# Mutating a nanobody against UPF0102 protein EPN18_03510

The target is the bacterial UPF0102 protein EPN18_03510: MTIDKITLGKRGEDEAEKFLKKLGYKIIERNYRCSFGEVDIIAKDNYTIVFFEVKTRSNDNYGSPKCAVDWRKQKKVMAAGSEYLSRKNLNDTLVRFDVISVEAKSGAMVIEHVKDAFEGEG

The starting nanobody, numbered sequentially along its chain, is: QVQLVESGGGLVQAGGSLRLSCAASGSILSFLFIGWYRQAPGKQREVVATSIGPDMAFYADSVKGRFTISRDNDKNTVDLQMNNLKPEDTADYYCRATRLDPSGPFLGYWGQGTQVTVSS

The predicted pose of the binder on its target:
């Protein structure tokens, strides 16, 4: 199956949203952007605001170094989340940072939801 | 709880320099985001520069190359070195810090502000 990268990424985010709605999340916003970075999906899990990074993978593209690149992306997502919360005046709100991994394996799309996926290195 | 106290504002001629300092009453290691916003009269508050963790910084386009933010974790201060100041930099400058653990409540703090006036 040949899918261009833009089409695969958008389809992965659509599948992530569908998956989250099935689990009872209320989707607030997709593709939030600010000066510091972006957040793929913002949703509410009861009283917790959850910021999602959606990873869409094919078999052979992304062996990323596990430390510096991942850490910088986490900080950018957290900084964007912080700006979102500030603009909405949501002090004292419970927050969480999750990853939805959408991977094409053997002609199927496999979804994994990793709660509390970001490391608390300050 | 956490207090942020700005200092270093004042009146300066265009082309001059000022150094703003933000002193926190507690450790700044717990803040992902600590930096500087400004608000000119009649305008919305806007980000100027911020430290994002220990090794990343953001600068607004209007100040890139002229302003430098620095963080001192031992003294719990964040400074803004402002060089080649322009009348357009005239504003109240506010220190802002947020704590955002990957699992926990969002906490945000503002200082009282310090005024910078750049005369032409």
């Amino acid at each position: 199956m040949t899918i261009d990268k833009i089409t695969l990424g958008k389809r992965g985010e659509d599948e992530a949203e569908k998956f989250l709605k099935k689990l009872g999340y209320k989707i607030i916003e997709r593709n939030y952007r600010c000066s510091f970075g972006e957040v793929d999906i913002i949703a509410k899990d009861n009283y917790t605001i959850v910021f999602f990074e959606v990873k869409t993978r094919s078999n052979d593209n992304y062996g990323s170094p596990k430390c510096a690149v991942d850490w910088r992306k986490q900080k950018k997502v957290m900084a964007a989340g912080s700006e979102y919360l500030s603009r909405k005046n949501l002090n004292d709100t419970l927050v969480r940072f999750d990853v939805i991994s959408v991977e094409a394996k053997s002609g199927a799309m496999v979804i994994e939801h990793v709660k509390d996926a970001f490391e608390g290195e300050g | 709880q956490v207090q942020l106290v700005e200092s270093g504002g004042g009146l300066v001629q265009a082309g001059g320099s000022l150094r703003l300092s933000c002193a926190a009453s507690g450790s700044i290691l717990s803040f992902l985001f600590i930096g500087w916003y400004r608000q000119a009269p009649g305008k919305q508050r806007e980000v100027v520069a911020t430290s994002i963790g220990p090794d990343m910084a953001f600068y607004a386009d209007s100040v890139k190359g002229r302003f430098t933010i620095s963080r001192d974790n031992d003294k719990n201060t964040v400074d803004l070195q402002m060089n080649n100041l322009k009348p357009e930099d005239t504003a109240d400058y506010y220190c802002r810090a947020t704590r955002l653990d990957p699992s926990g409540p969002f906490l945000g703090y503002w200082g009282q502000g310090t005024q910078v006036t750049v005369s032409s």

Every structure and effect described here comes from a computed prediction of the interface, not from measurement.

## The CDR2 and CDR3 contacts

Design 1. Does Met56Trp + Phe58Ser + Gly104Phe in the binder raise binding?

Prediction: It doesn't; it lowers it sharply. In the parent, Met56 lies against target Arg72, Lys75 and Lys76, Phe58 covers target Ser35 and Phe36, and Gly104 makes a backbone hydrogen bond with target Val95. The mutant cannot be placed reliably on the target, and no single mutation can be blamed. The starting sequence remains the parent.

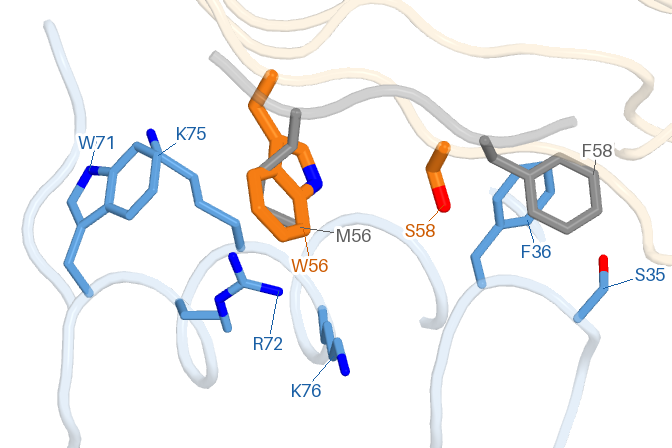
Met56Trp + Phe58Ser near target Phe36, Arg72, Lys75 and Lys76, with old side chains gray, new ones orange and target residues blue. Here and below, any dashes link polar atoms that lie close in one sampled model; the text goes by what most predictions agree on, which may be fewer bonds.

Design 2. What does Phe106Leu do to binding?

Prediction: It weakens binding greatly. The parent's CDR3 ring rests against target Ser82, Leu85 and Asn91, while its backbone pairs with target Asp92 and Thr93. With leucine, no dependable binding arrangement emerges, suggesting that hydrophobicity alone is insufficient here.

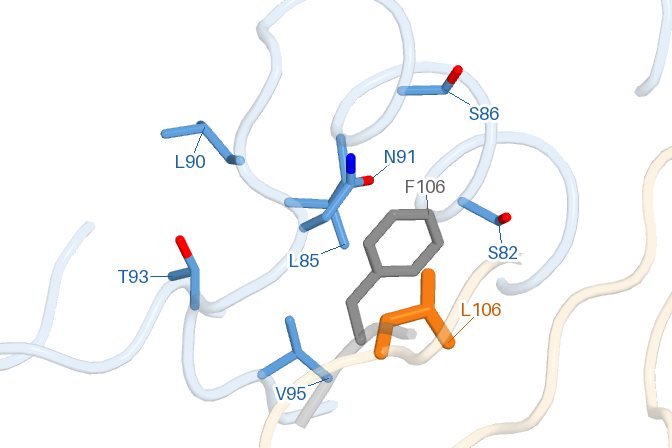
Phe106Leu beside target Ser82, Leu85 and Asn91.

Design 3. Does Phe58Trp + Thr98Ser + Phe106His help or harm binding?

Prediction: It harms it. Binder Trp58 still covers target Ser35 and Phe36, and Ser98 keeps the hydrogen bond to target Ser82. His106 stays against target Leu85 and adds hydrogen bonds to target Ser82 and the Leu90 backbone. Burying a more polar ring may cost more than those bonds repay, though the three effects cannot be separated.

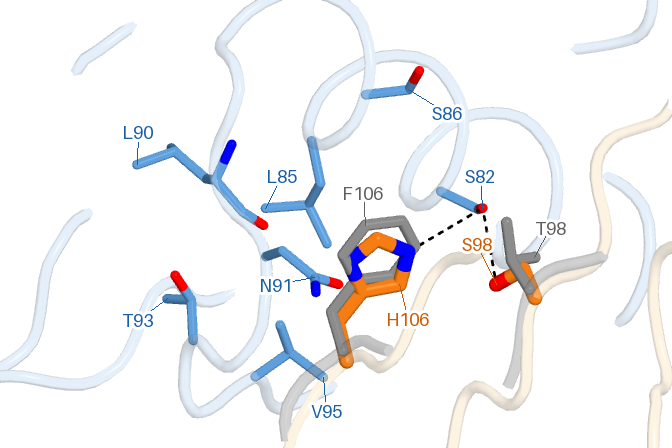
Thr98Ser + Phe106His beside target Ser82, Leu85 and Leu90.

Design 4. Does Phe58Leu + Leu100Tyr + Leu107Asn compromise binding?

Prediction: It doesn't; it strengthens it greatly, and this design becomes the parent. Tyr100 keeps leucine's contacts with target Met78, Val95 and Phe97 and adds a hydrogen bond to the Val95 backbone. Asn107 hydrogen bonds to target Asp92, which leucine only grazes. Leu58 meets target Phe36 and Lys76.

The binder also shifts: its Phe33 leaves target Phe36 for the helix residues Met78, Ala79 and Ser82, and hydrogen bonds to target Glu83 and Ser86 disappear. Better matched polar groups plausibly contribute, but the gain belongs to the three mutations together.

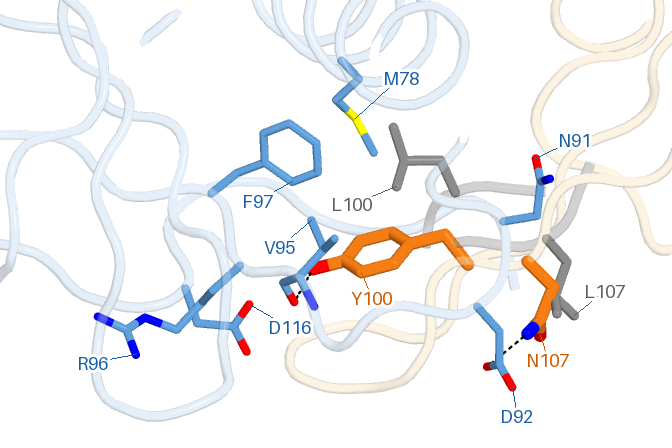
Leu100Tyr + Leu107Asn among target Met78, Asp92, Val95 and Phe97.

## The target's strand edge and surrounding surface

Design 5. Does Pro105Gln raise binding?

Prediction: It does, and Gln105 is carried forward. Proline only skims target Asp92, Thr93 and Leu94, whereas glutamine hydrogen bonds to Asp92. Binder Phe106 gains contact with target Thr93, although binder Ser103 loses its bond to target Asp116. Unlike proline, glutamine can donate hydrogen bonds, which probably suits an acidic neighbor.

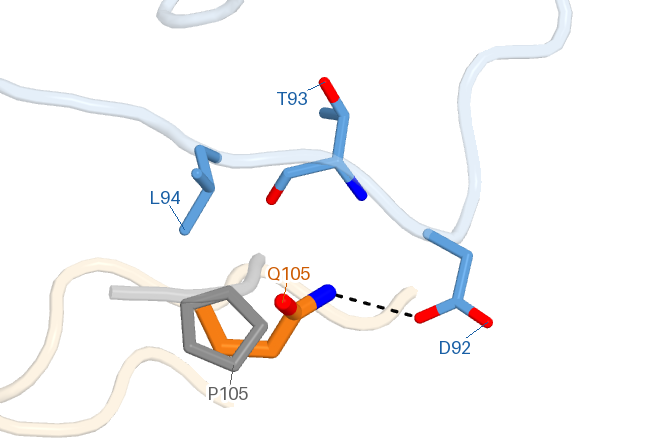
Pro105Gln beside target Asp92, Thr93 and Leu94.

Design 6. What does Phe106Ile do to binding?

Prediction: It weakens binding greatly. Isoleucine retains the contacts with target Leu85, Thr93 and Val95 but no longer reaches Ser82, whose backbone also loses its hydrogen bond from binder Arg96. A short, branched side chain seems unable to span the space between the target's strand and helix.

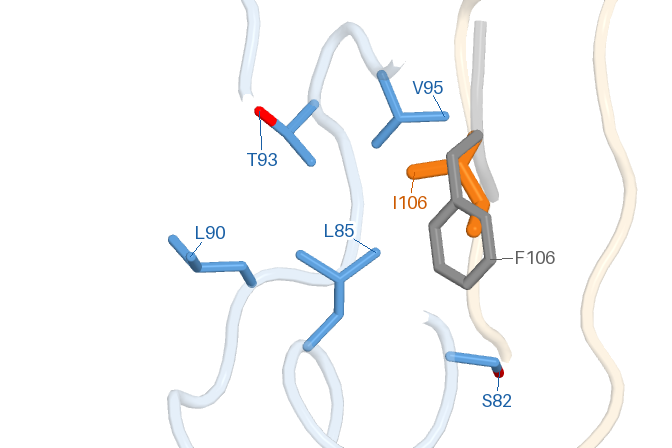
Phe106Ile among target Ser82, Leu85, Thr93 and Val95.

Design 7. Does Phe33Leu + Tyr59Arg + Tyr100Asp help or harm binding?

Prediction: It harms it severely. Asp100 gives up all of tyrosine's contacts, including target Met78, Val95 and Phe97. Leu33 keeps target Ala79 but loses Met78 and Ser82, while binder position 59 stays peripheral. A short, charged residue facing a hydrophobic patch is a likely cause, though losing the binder's Phe33 ring may matter too.

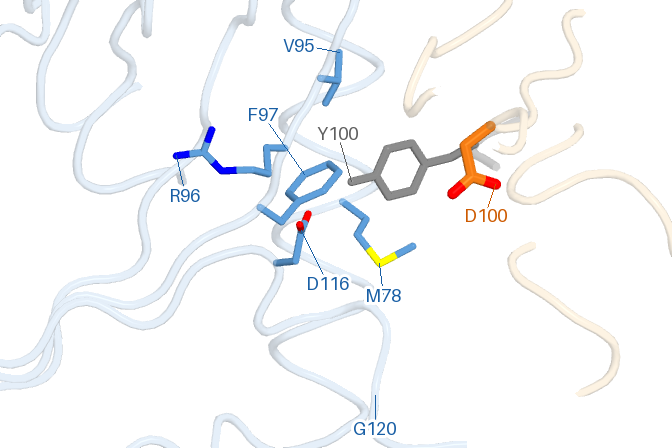
Tyr100Asp near target Met78, Val95 and Phe97.

Design 8. Does Ser30Gly + Tyr100Lys + Asp101Pro compromise binding?

Prediction: Yes, severely. Lys100 abandons the same hydrophobic patch and the bond to the target's Val95 backbone, merely brushing target Glu121. Binder position 30 has no lasting contact before or after, and Pro101 hardly reaches target Phe97. Losing tyrosine again looks costly, although proline could also distort the loop.

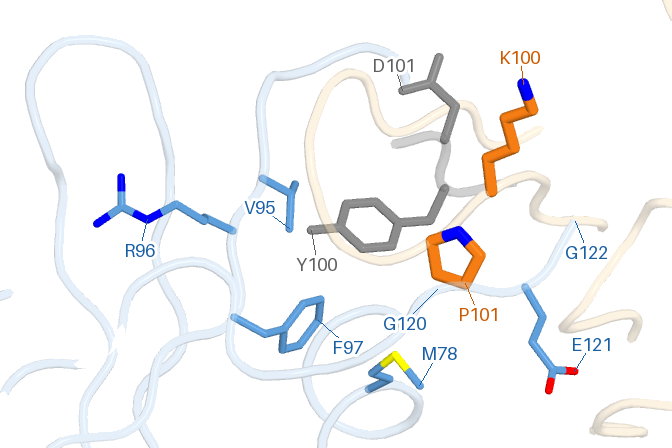
Tyr100Lys + Asp101Pro near target Met78, Val95, Phe97 and Glu121.

Design 9. Does Leu58Tyr + Tyr59Lys + Gly104Gln raise binding?

Prediction: It doesn't; it lowers it sharply. Tyr58 keeps target Phe36 but loses Lys76, Lys59 has no lasting contact, and Gln104 preserves the backbone bond with target Val95. Elsewhere, contacts with target Arg72, Glu83 and Ser86 vanish. Added bulk at binder position 58 or 104 may unsettle the fit, but the contacts identify no single cause.

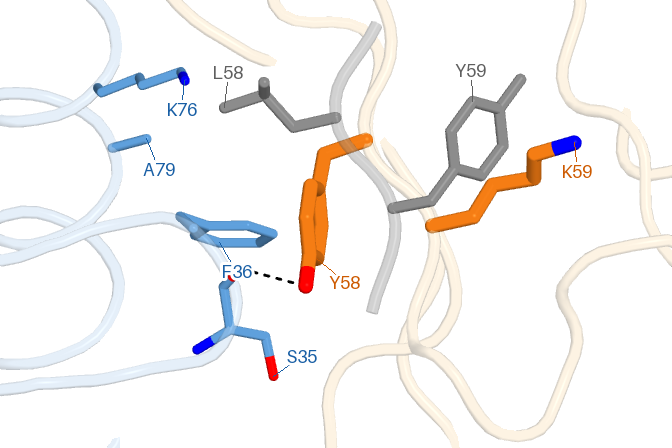
Leu58Tyr + Tyr59Lys near target Ser35, Phe36 and Lys76.

## CDR3 beside the target's helix

Design 10. What does Phe106Met do to binding?

Prediction: Nothing notable; binding holds steady, and the parent keeps Phe106. Methionine preserves contact with target Ser82, Leu85 and Val95, retains the backbone bond to Thr93 and also reaches Phe97. A long, flexible, nonpolar chain can apparently stand in for the aromatic ring.

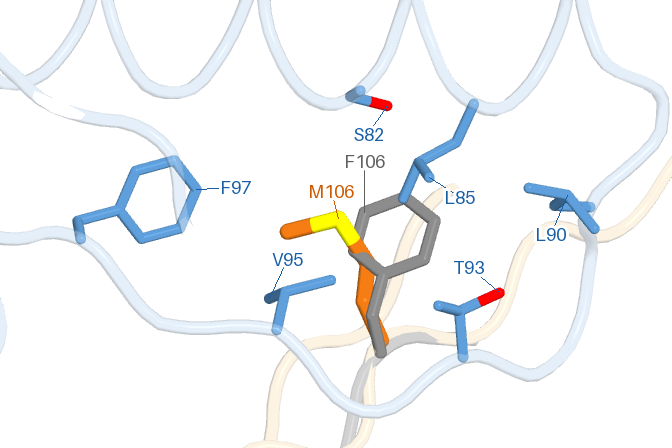
Phe106Met among target Ser82, Leu85, Val95 and Phe97.

Design 11. Does Arg96Lys help or harm binding?

Prediction: It harms it. The binder's arginine hydrogen bonds to both the side chain and backbone of target Ser82 and leans against Ser86. Lysine bonds to both serines but misses that backbone. Since the charge is unchanged, arginine's broad guanidinium group, with its several donors, probably makes the difference.

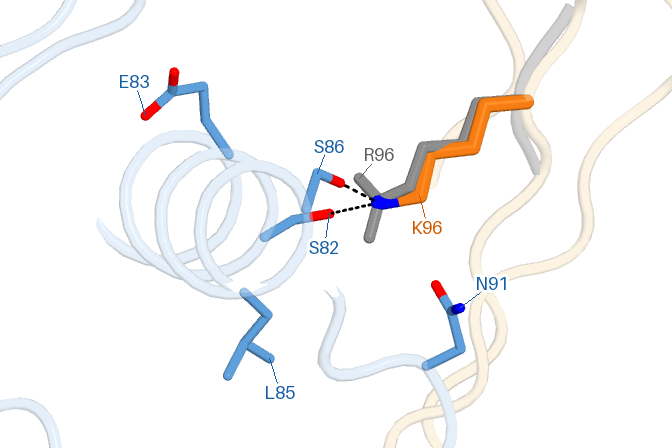
Binder Arg96Lys beside target Ser82 and Ser86.

Design 12. Does Phe106Leu compromise binding in the present parent?

Prediction: Yes, severely. This time the complex can be modelled: leucine touches target Leu85 and Val95 but loses the side-chain contacts with Ser82 and Thr93. Binder Arg96 loses its bond to the target's Ser82 backbone, and binder Tyr100 parts from target Met78. As with isoleucine, inadequate reach toward the helix is a reasonable explanation.

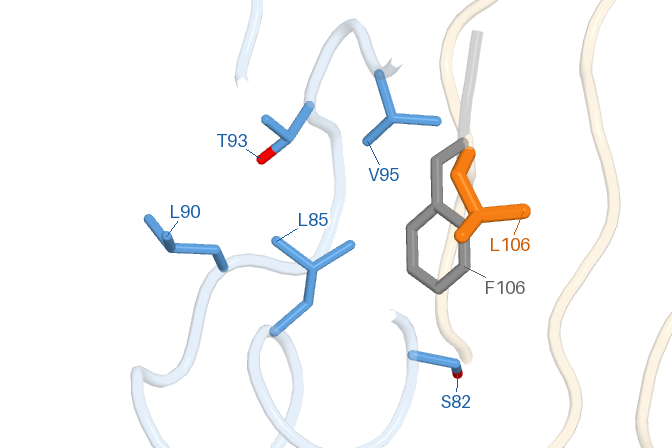
Phe106Leu among target Ser82, Leu85, Thr93 and Val95.

Design 13. Does Gly108His raise binding?

Prediction: It doesn't; it lowers it sharply. Glycine pairs backbone to backbone with target Asn91, while histidine loses that bond and only grazes target Ser82 and Asn91. Binder Tyr37 and Arg96 also stop resting against target Ser86, and new contacts elsewhere do not compensate. The close backbone approach probably leaves little room for a bulky side chain.

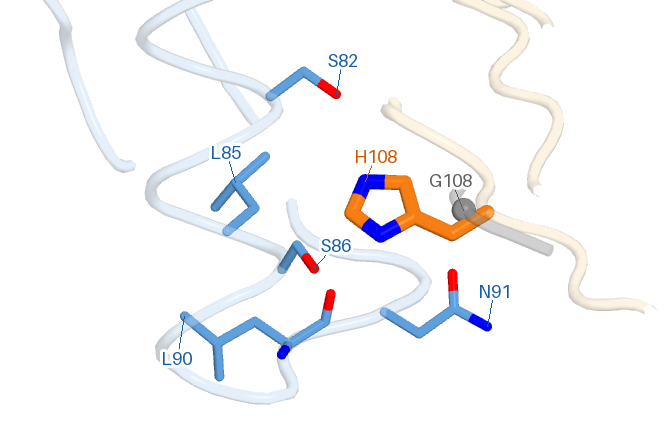
Gly108His near target Ser82, Ser86 and Asn91.

## The CDR2 side of the interface

Design 14. What does Tyr59Lys do to binding?

Prediction: Nothing notable; binding holds steady, and the parent is unchanged. Both residues make only glancing contact with target Ser35 and Phe36. This suggests that the loss in design 9 depends on one or both of its other mutations.

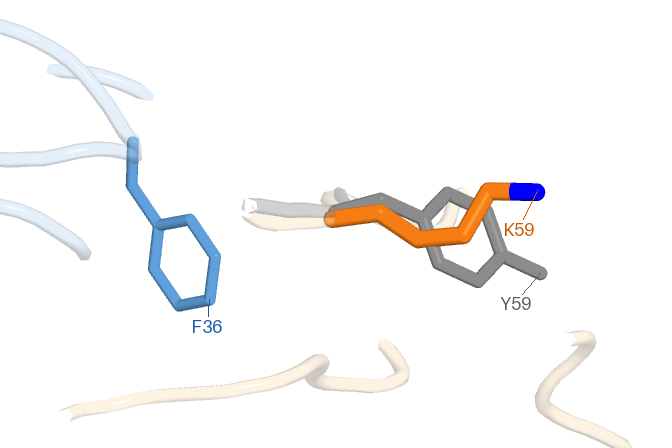
Tyr59Lys near target Phe36.

Design 15. Does Met56Ser help or harm binding?

Prediction: It helps, and this design becomes the parent. Methionine lies against target Trp71, Arg72 and Lys75. Serine keeps only Trp71, which binder Ile52 now touches too. A small polar residue may suit these charged surroundings and let CDR2 settle against the tryptophan, although the contacts alone do not establish this.

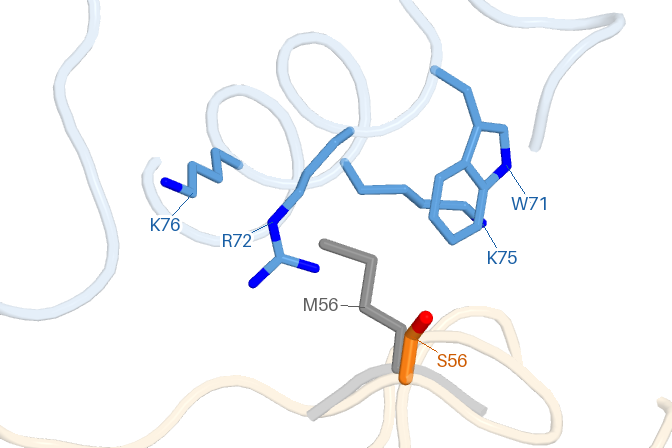
Met56Ser beside target Trp71, Arg72 and Lys75.

Design 16. Does Thr50Ile compromise binding?

Prediction: No, binding is about the same, and the parent keeps Thr50. Either side chain rests against target Phe36, so the hydroxyl appears dispensable. Binder Tyr37 gains a hydrogen bond to target Glu83, while it and binder Trp110 lose contact with target Ser86, possibly an even trade.

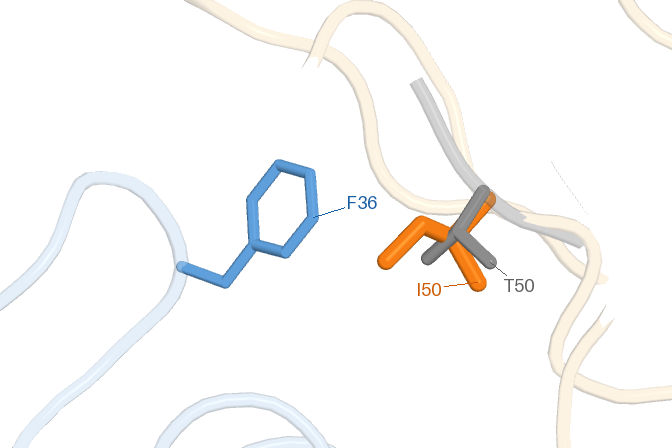
Thr50Ile beside target Phe36.

Design 17. Does Tyr59Asn raise binding?

Prediction: It doesn't; binding is flat, and Tyr59 stays. Asparagine, like tyrosine, scarcely meets target Ser35 and Phe36, consistent with a tolerant position at the rim.

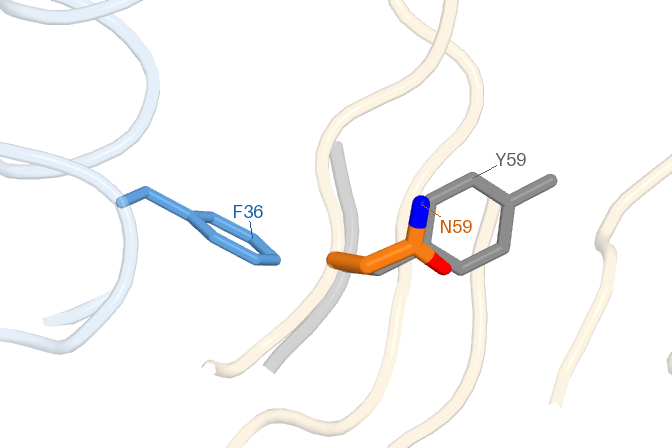
Tyr59Asn near target Phe36.

## The whole interface

Design 15 is the best overall, with far better predicted binding than the start. It carries Met56Ser + Phe58Leu + Leu100Tyr + Pro105Gln + Leu107Asn.

Its sequence is: QVQLVESGGGLVQAGGSLRLSCAASGSILSFLFIGWYRQAPGKQREVVATSIGPDSALYADSVKGRFTISRDNDKNTVDLQMNNLKPEDTADYYCRATRYDPSGQFNGYWGQGTQVTVSS

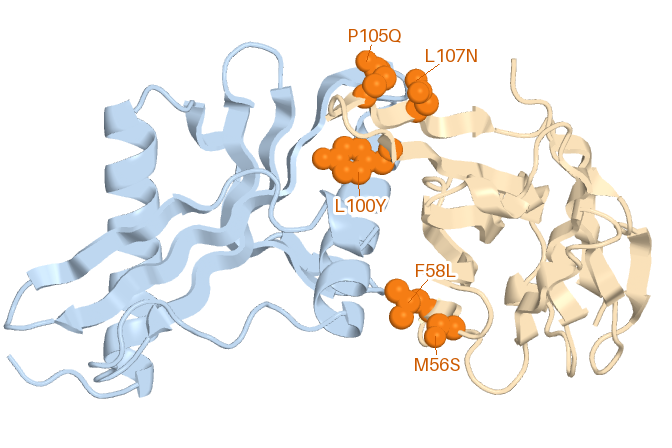
The final complex, with the target pale blue, the binder pale orange and side chains that differ from the start shown as orange spheres.

The predictions favor a CDR3 that pairs its backbone with target Asn91, Thr93 and Val95 while filling the space between strand and helix. Binder position 106 calls for a nonpolar side chain that reaches target Ser82, either phenylalanine or methionine. Binder Arg96 is preferred over lysine for bonding to that serine, and Gly108 over histidine beside target Asn91.

They also favor binder Tyr100 on the patch formed by target Met78, Val95 and Phe97, and the amides of binder Gln105 and Asn107 facing target Asp92, though only Gln105 is tested alone. In CDR2, small Ser56 is preferred beside target Trp71, Leu58 is supported as part of a combination, and binder positions 50 and 59 tolerate the single mutations tried.

The predictions argue most directly against leucine or isoleucine at binder position 106, lysine at 96 and histidine at 108. With less certainty, because the mutations come in groups, they also disfavor a charge at 100, a smaller residue at 33 and added bulk at 58 or 104.